Edits to a minibinder against a Zoogloeaceae SH3b domain-containing protein

The binder covers a surface made mostly of the target's β-strands and the loops between them, where nonpolar side chains lie among arginines and acidic residues. The target is an SH3b domain-containing protein from Zoogloeaceae, and the binder has 65 residues. All structures and changes in binding described here are computed, and none is measured.

Target: MPLLRRKLLPSLATTLLAFSGLTAGAAQAIEFRSLTEAAIVYDAPSTEGRRLFILRPGTPVEIVVTLDQWIKVREPSGSLSWIERRVLAKRRTLLVTAERAAIRREARDDAPLSFEAARNVVVELIEAPTLGWARVRHADGLEGYIRASDVWGL

Starting binder: MIIYDPPPIFDGDNIDLDEEESDSILSNEKLLKLFDKAYKEAQKTTDKKEQKKIAKKFKKEVKSQ

Structure prediction before any mutation:
């Protein structure tokens, strides 16, 4: 009587389950969008919800939950709210959080200034950060490098 | 060279609506039109006291409805 058929199944199933955790980690990347226009944000995914804030054009937001017509976002103050999907764009922006940020011609502390920006200035992100410096552009067309620690939205 | 955008009208970069402003009878469209008018007016000056006056005018207008 062959006994080999009864013992082949249990050990293989156990090892396969351990691998699924690694693929889930890659899906957790933080995603940002920006407002194309001024918008009301709500406490529910409905225009009948309680009106919480008005966000100005260009404001960066973090995507938390995506529904068909509504997105739950985290805004720069850290609050959560619902916004209509149609007012968000993939264009990346950053909000200056330092009282006064230096935007430099090169990604180093001793480089000449291109411009300075006060707290709450919005700049476009044109290159992802490298070694703590992000390349940005102001609406006036000036470009340069800002420290990642001086902004929100990365 | 220094570049400043006008600060947001209220309390940082966003308008935080209080309970009375949130419960205003204004439609969402009218509320956003009032905000857009105030926001554009605020962008014409770098004077933070003037921007606060524009913000107070906006809040009064929302509440008077």
């Amino acid at each position: 009587m062959p006994l080999l058929r009864r013992k082949l199944l249990p050990s293989l199933a156990t090892t396969l389950l351990a691998f699924s955790g690694l693929t889930a980690g890659a899906a957790q990347a933080i995603e940002f969008r920006s407002l194309t226009e001024a918008a009301i944000v709500y406490d529910a995914p409905s225009t009948e919800g309680r009106r919480l804030f008005i966000l100005r054009p260009g404001t960066p937001v973090e995507i938390v939950v995506t529904l068909d017509q509504w997105i739950k976002v985290r805004e720069p103050s850290g609050s959560l709210s619902w916004i209509e999907r149609r007012v968000l764009a993939k264009r990346r922006t950053l909000l200056v959080t330092a009282e006064r940020a230096a935007i430099r011609r090169e990604a180093r502390d001793d480089a000449p200034l291109s411009f300075e920006a006060a707290r709450n200035v919005v700049v476009e992100l044109i290159e992802a950060p490298t070694l703590g410096w992000a390349r940005v552009r102001h609406a006036d067309g000036l470009e340069g490098y800002i420290r990642a620690s001086d902004v929100w939205g990365l | 060279m220094i570049i400043y955008d006008p600060p947001p009208i209220f309390d940082g970069d966003n308008i935080d609506l209080d309970e009375e402003e949130s419960d205003s009878i204004l439609s969402n469209e009218k509320l956003l039109k009032l905000f857009d008018k105030a926001y554009k007016e605020a962008q014409k000056t770098t004077d933070k006291k003037e921007q606060k006056k524009i913000a107070k005018k906006f809040k009064k207008e929302v509440k008077s409805q």

The binder's N-terminal loop runs past target Phe115, Glu116 and Ala118. Its short strand pairs with target residues Leu52 to Ile54, its first helix and the following loop hold target Arg51, and its second helix lies across target Ala38, Ile40 and Arg56. Edits always refer to the binder. Each mutant is built on and compared with the template, the best design so far, which changes only where stated.

1. I2T+N14D+I15V+D16N. Binder Ile2 grazes the target, while strand residues Asn14, Ile15 and Asp16 meet target Leu55 and Glu75, the Ile54 backbone, and Phe53, respectively. Predicted affinity is maintained. Thr2 bonds to the target Glu116 backbone, and Asp14 trades a hydrogen bond to target Glu75 for a like-charge approach. Val15 keeps the strand pairing, plausibly because that bond uses only backbone atoms.

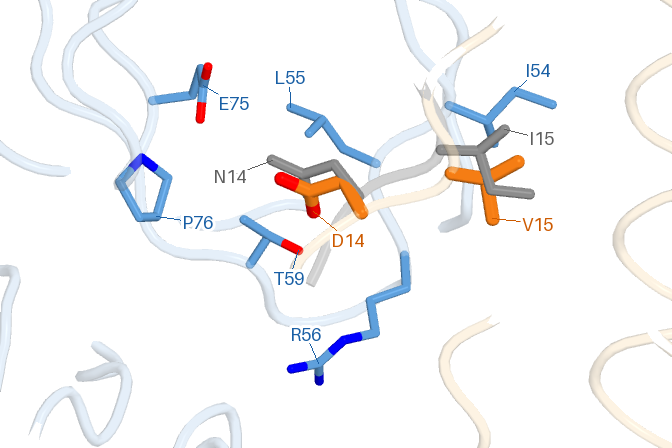
N14D and I15V near target Ile54, Leu55 and Glu75, with old side chains in gray, new ones in orange and target residues in blue. These views use one predicted model apiece and draw its polar contacts as dashes; a bond that most other predictions lack is treated as absent in the text.

2. I2V+P8L+D13E+E19Y. Binder Asp13 rests against target Leu95 and Asn120; Ile2 and Glu19 are marginal, and Pro8 is free of the target. The predicted effect on binding is neutral. Val2 reaches target Glu116 and Leu142, Glu13 only brushes Asn120, and Leu8 and Tyr19 find no partner. Swapping one acid for another at position 13 appears to offer little.

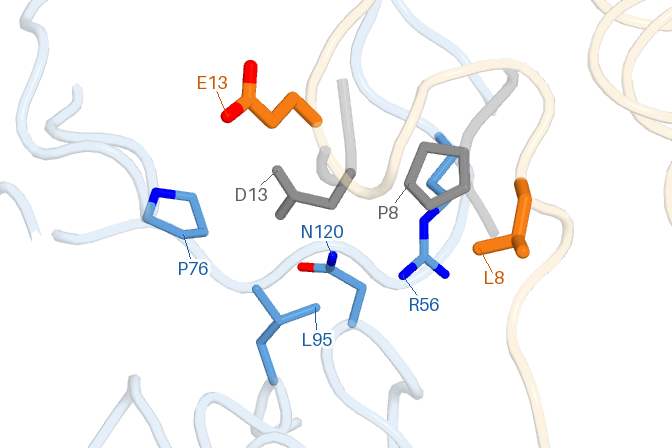
D13E and P8L, with target Arg56, Pro76, Leu95 and Asn120.

3. E19S+S22T+N28D. Binder Glu19 skims target Arg50, and Ser22 hydrogen-bonds with Arg51. Binder Asn28 sits against target Ile40 and bonds to Tyr42, Arg51 and the Thr47 backbone. Under these edits, the modelled interface becomes neither stronger nor weaker. Ser19 is out of contact and Thr22 loses the hydrogen bonds, but Asp28 keeps target Tyr42 and forms a salt bridge with Arg51, which may compensate.

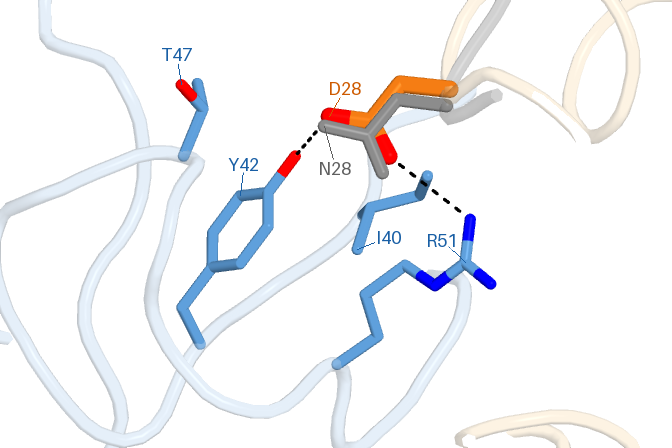
N28D among target Ile40, Tyr42, Thr47 and Arg51.

4. D16Q+L26Q+L31K. Binder Asp16 lies on target Phe53, and the Leu26 backbone bonds to target Arg51. Binder Leu31, in the second helix, nestles among target Ile40, Arg51 and Ile54. This mutant shows a loss in predicted affinity. Gln16 and Gln26 give up those contacts, and Lys31 brings a positive charge near target Arg51. Repulsion in place of nonpolar packing is a likely cost, though Lys31 is not tested alone.

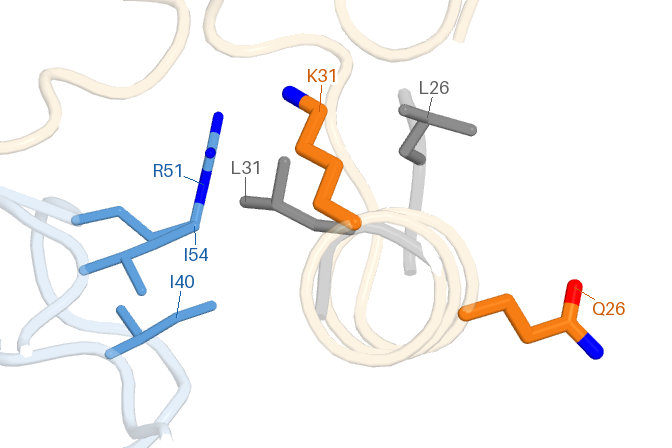
L31K and L26Q beside target Ile40, Arg51 and Ile54.

5. P8I+N14D+N28R. Binder Pro8 has no partner, Asn14 meets target Leu55 and Glu75, and Asn28 bonds to target Tyr42, Thr47 and Arg51. The computed outcome for engagement is a loss. Arg28 abandons those bonds for a salt bridge with target Glu84, close to the like-charged Arg86. Asp14 disengages and the strand pairing comes apart. Since mutant 1 tolerates N14D, the long, positive Arg28 is the likelier cause.

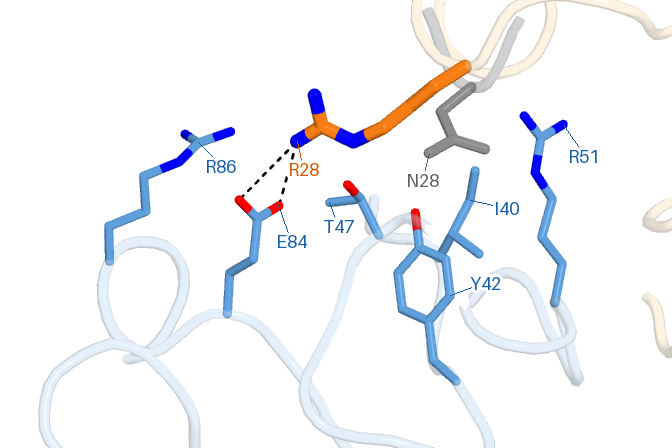
N28R with target Tyr42, Thr47, Arg51, Glu84 and Arg86.

6. D5E+L17I+L31F+F35G. Binder Asp5 touches target Val121, and Leu17 lies along target Arg51 to Ile54, bonding to the Leu52 backbone. Binder Leu31 and Phe35 flank target Ile54. Once these edits are introduced, the predicted interaction weakens greatly. No reliable placement emerges, so new contacts cannot be read. Removing a ring while reshaping both leucines probably disrupts the nonpolar cluster around target Ile54.

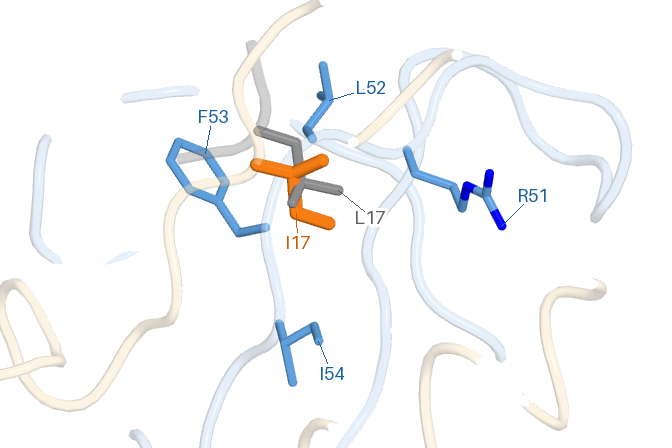
L17I at target Arg51, Leu52, Phe53 and Ile54.

7. Y4E+I15L+E19P+L31Y. Binder Tyr4 touches target Ala118, Ile15 pairs with Ile54, Glu19 skims Arg50, and Leu31 occupies its site by target Ile40. Predicted affinity decreases sharply. The binder's position is too uncertain to give contacts. Tyrosine may be too bulky at position 31, and proline could disturb the first helix, but these effects cannot be separated.

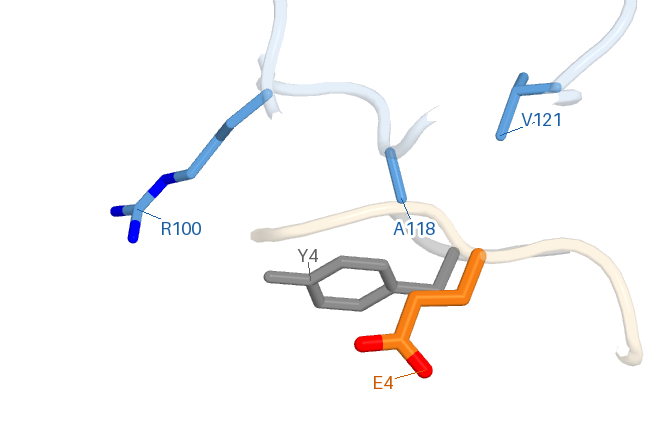
Y4E near target Arg100, Ala118 and Val121.

8. D5A+L31Y+Y39K. Binder Asp5 touches target Val121, Leu31 meets Ile40, Arg51 and Ile54, and binder Tyr39 lies against target Arg56 and Pro57. The combination is predicted to be strongly unfavorable. The binder docks differently, with Tyr31 out of contact and Lys39 forming a salt bridge to target Glu37. That bridge apparently cannot replace the packing lost from the second helix.

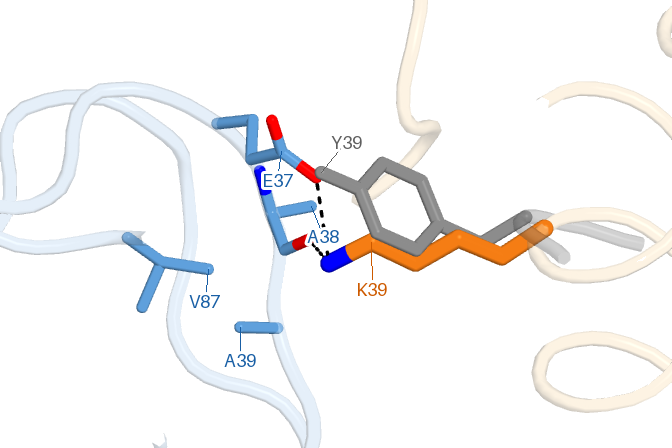
Y39K with target Glu37, Ala38, Ala39 and Val87, the template superimposed on the mutant's pose.

9. M1K+I3A+L31A. Binder Met1 and Ile3 bond to the target Glu116 backbone, Ile3 also touches target Phe115 and His138, and Leu31 lies against target Ile40 and Ile54. Under these edits, the interface is expected to become weaker. The binder shifts, and although Lys1 forms a salt bridge with target Glu116, both alanines make only glancing contact. They are probably too short to fill the vacated spaces.

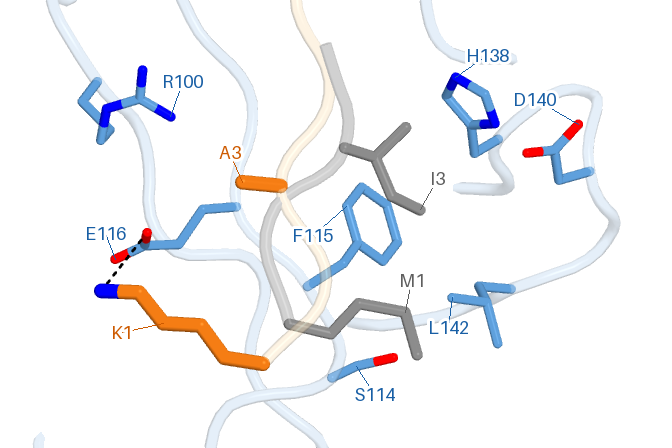
I3A and M1K by target Arg100, Phe115, Glu116 and His138.

10. Y4F+E19Q+E21D+Y39F. Binder Tyr4 touches target Ala118, Glu19 and Glu21 skim target Arg50 and Arg51, and Tyr39 covers target Arg56 and Pro57. This mutant shows no clear change in computed affinity. Phe4 and Asp21 contribute little contact, Gln19 settles against target Arg50, and the strand loses its bond to target Ile54. Phe39 retains the tyrosine's partners, suggesting that the hydroxyl is dispensable.

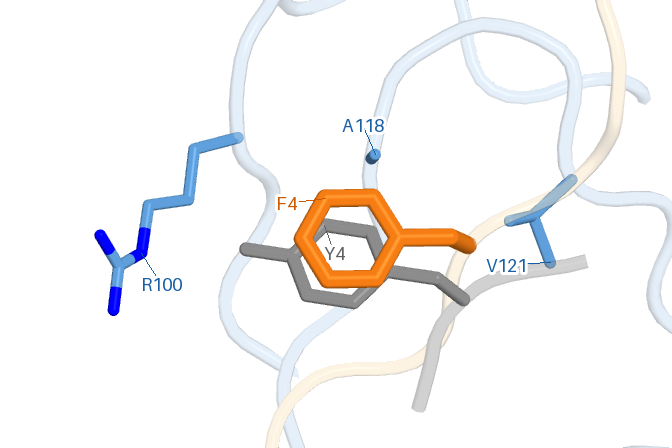
Y4F with target Arg100, Ala118 and Val121.

11. I15F+L32I+D36N. Binder Ile15 pairs with the target Ile54 backbone, Leu32 covers target Ala38, Ala39 and Ile40, and Asp36 has no steady partner. The predicted outcome is an improvement, and all three edits enter the template. Phe15 keeps the backbone bond and adds packing against target Ile54, Ile32 retains the leucine's partners, and Asn36 brushes target Ala38. Farther away, binder Tyr4 gains a hydrogen bond to target Asp140. Fuller nonpolar contact may explain the gain, but no edit is isolated.

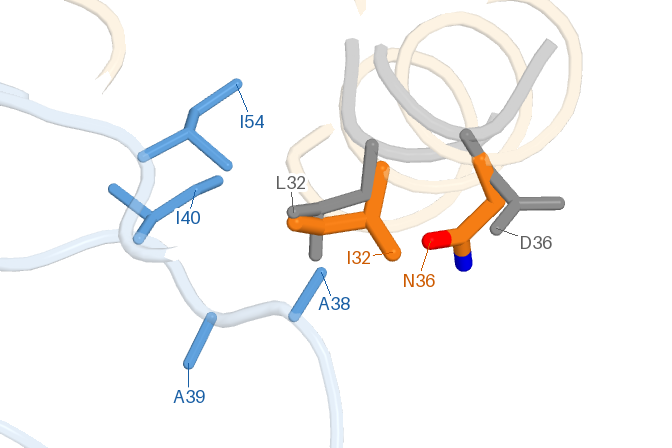
L32I and D36N by target Ala38, Ala39, Ile40 and Ile54.

12. I2K+I3V+P6I+N14D. In the new template, binder Ile2 meets target Glu116 and Leu142, Ile3 touches Arg100, Pro6 touches Asn120, and Asn14 grazes Ser77. Once these edits are introduced, the modelled interaction persists essentially unaltered. Lys2 adds a salt bridge with target Asp140, Val3 and Ile6 keep their partners and reach target Glu116 and Arg56, and Asp14 is free. The contacts do not explain why these additions bring no gain.

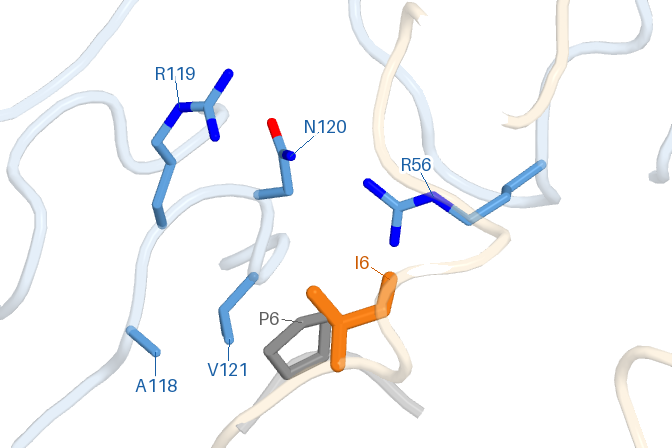
P6I near target Arg56, Arg119, Asn120 and Val121.

13. Y4E+I9G+Q65N. Binder Tyr4 now sits among target Phe115, Val121, His138, Asp140 and Leu142, with backbone bonds to Glu116 and Ala118. Binder Ile9 and Gln65 lack partners. Predicted affinity is maintained. Glu4 retains only faint contact, but binder Met1 now bonds to target Glu116 and Ile3 meets Phe115. The loop seems able to rearrange and compensate, which also makes Y4E an unlikely sole cause of the loss in mutant 7.

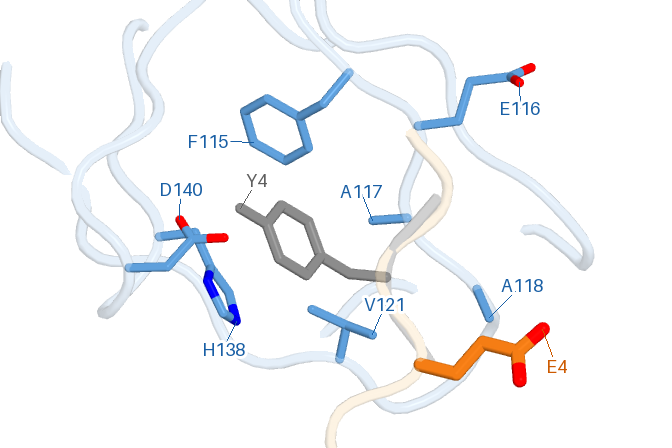
Y4E with target Phe115, Glu116, Ala118, Val121, His138 and Asp140.

14. D11S+D13I+N14G+D16E. In the template, binder Asp11 and Asp13 are unengaged, Asn14 grazes target Ser77, and Asp16 lies on target Phe53. The set is predicted to be favorable, and all four edits are carried forward. Ile13 settles among target Phe53, Leu55, Pro76 and Leu95 and bonds to the Arg56 backbone. Ser11 and Gly14 touch lightly, and Glu16 stays on target Phe53. A nonpolar side chain likely suits this patch better than an acid, perhaps helped by the flexible glycine, though the credit cannot be divided.

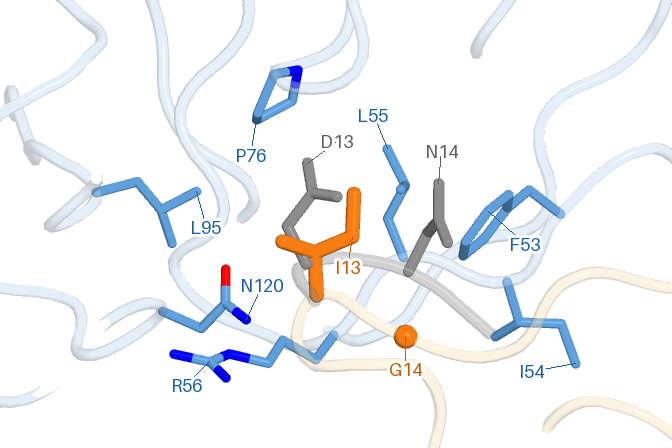
D13I and N14G with target Phe53, Leu55, Arg56, Pro76 and Leu95.

15. I2E+L31E+F58M. Binder Ile2 meets target Glu116 and Leu142, Leu31 lies among Ile40, Arg51 and Ile54, and Phe58, in the third helix, grazes target Ile54. Under these edits, the predicted interface becomes much weaker. No dependable docking is found. Burying an acid at position 31 is a plausible cause, despite the nearby target Arg51. Position 2 accepts threonine, valine and lysine, but glutamate might be repelled by target Asp140.

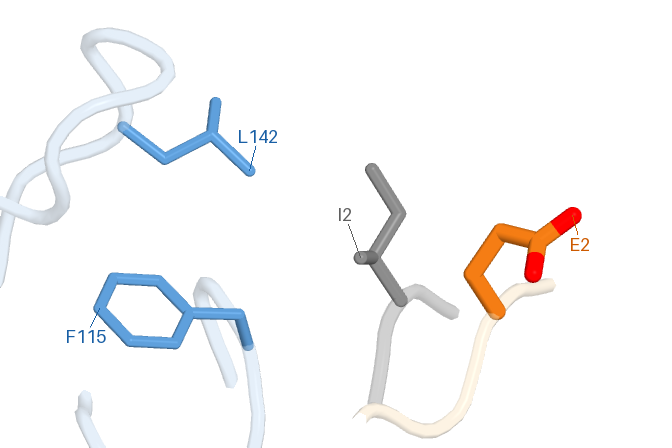
I2E near target Phe115 and Leu142, the mutant superimposed on the template's pose.

16. D5G+I32A+Y39R. Binder Asp5 brushes target Ala118 and Val121, Ile32 covers target Ala39 and Ile40, and Tyr39 lies against target Arg56 and Pro57. This mutant shows a loss in computed affinity. The binder takes another pose, with Ala32 at target Arg51 and Arg39 forming salt bridges to target Glu37 and Glu84, near Arg86. As in mutant 8, a positive charge at position 39 accompanies lost helix packing, and the bridges apparently do not repay it.

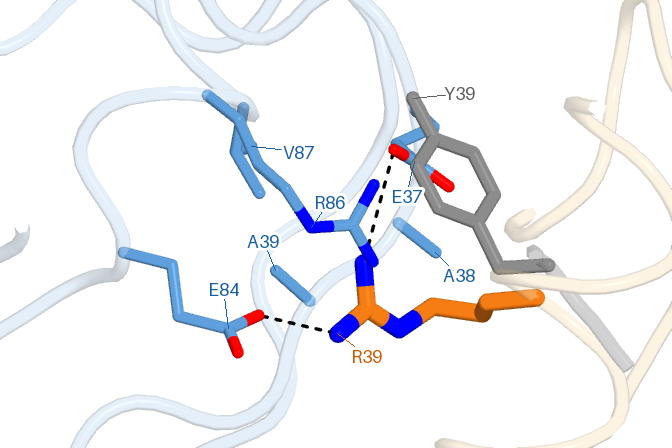
Y39R with target Glu37, Glu84 and Arg86, the template superimposed on the mutant's pose.

17. Y39F+K63R+Q65H. Binder Tyr39 covers target Arg56 and Pro57, while Lys63 and Gln65, at the C-terminal end, have no steady partners. The predicted outcome is an improvement, and all three edits join the template. Phe39 keeps the same contacts, Arg63 and His65 remain free, and binder Gly12 loses a bond to target Arg56. The contacts do not account for the gain, and the earlier mutant containing Y39F was neutral.

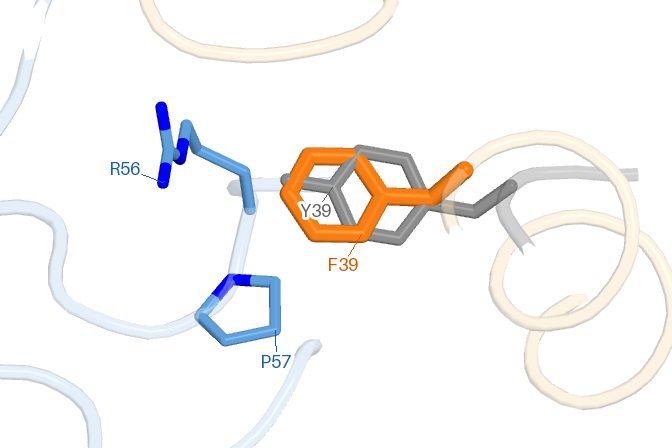
Y39F against target Arg56 and Pro57.

18. Y4R+P7I+F39Y. Binder Tyr4 occupies the site around target Phe115 and His138, Pro7 is free, and Phe39 covers target Arg56 and Pro57. Once these edits are introduced, the predicted interaction persists about as before. Arg4 keeps only target Ala118, Ile7 is unengaged, and Tyr39 takes over the phenylalanine's contacts. Either ring seems adequate at position 39, while the many contacts of Tyr4 again appear dispensable.

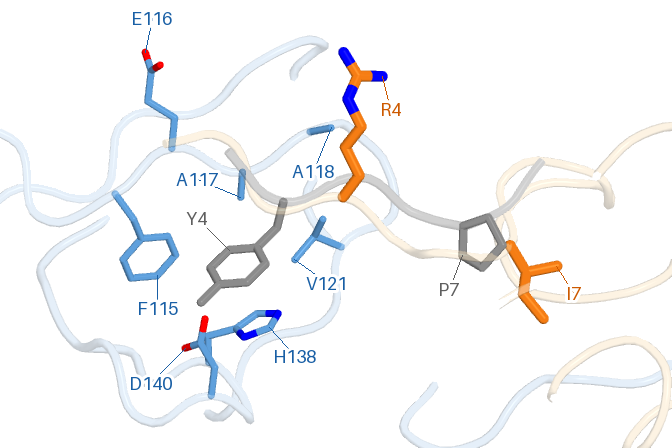
Y4R and P7I with target Phe115, Ala118, Val121, His138 and Asp140.

The best design overall is mutant 17, which carries D11S+D13I+N14G+I15F+D16E+L32I+D36N+Y39F+K63R+Q65H. Its interface is modelled with confidence, and its predicted binding is far better than that of the starting binder.

Final binder: MIIYDPPPIFSGIGFELDEEESDSILSNEKLIKLFNKAFKEAQKTTDKKEQKKIAKKFKKEVRSH

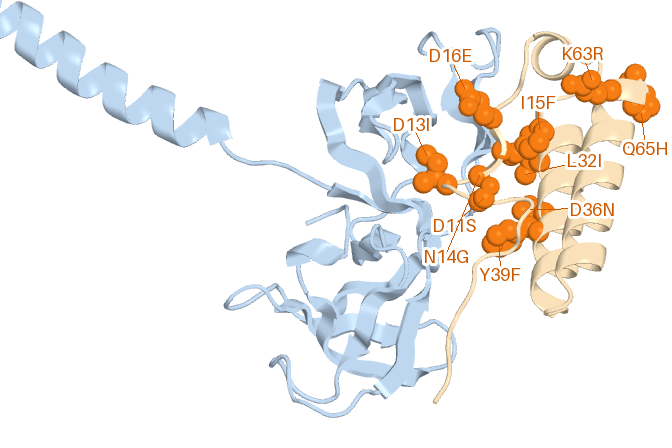
The final complex, with the target in pale blue, the binder in pale orange and side chains that differ from the start as orange spheres.

The predictions favor a nonpolar face on the binder's second helix: leucine at 31 against target Arg51 and Ile54, leucine or isoleucine at 32 over target Ala38 to Ile40, phenylalanine at 35, and an aromatic ring at 39 against target Arg56 and Pro57. Every mutant that replaces Leu31 is predicted to bind more weakly, whether the replacement is charged, aromatic or small, although each also carries other edits.

Along the strand, the predictions favor backbone pairing from binder Phe15 and Leu17 to target Ile54 and Leu52, preceded by an isoleucine at 13 in the patch formed by target Phe53, Leu55, Pro76 and Leu95. Target Tyr42 and Arg51 suit a short asparagine or aspartate at binder position 28, with binder residues 22, 24 and 26 offering backbone bonds to the arginine. The N-terminal loop pairs with target Glu116 but accepts varied side chains, notably at position 4.

The predictions argue against lysine or arginine at binder position 39, arginine at 28, and shrinking the nonpolar residues at 31, 32 or 35. In these models, new salt bridges do not make up for lost packing.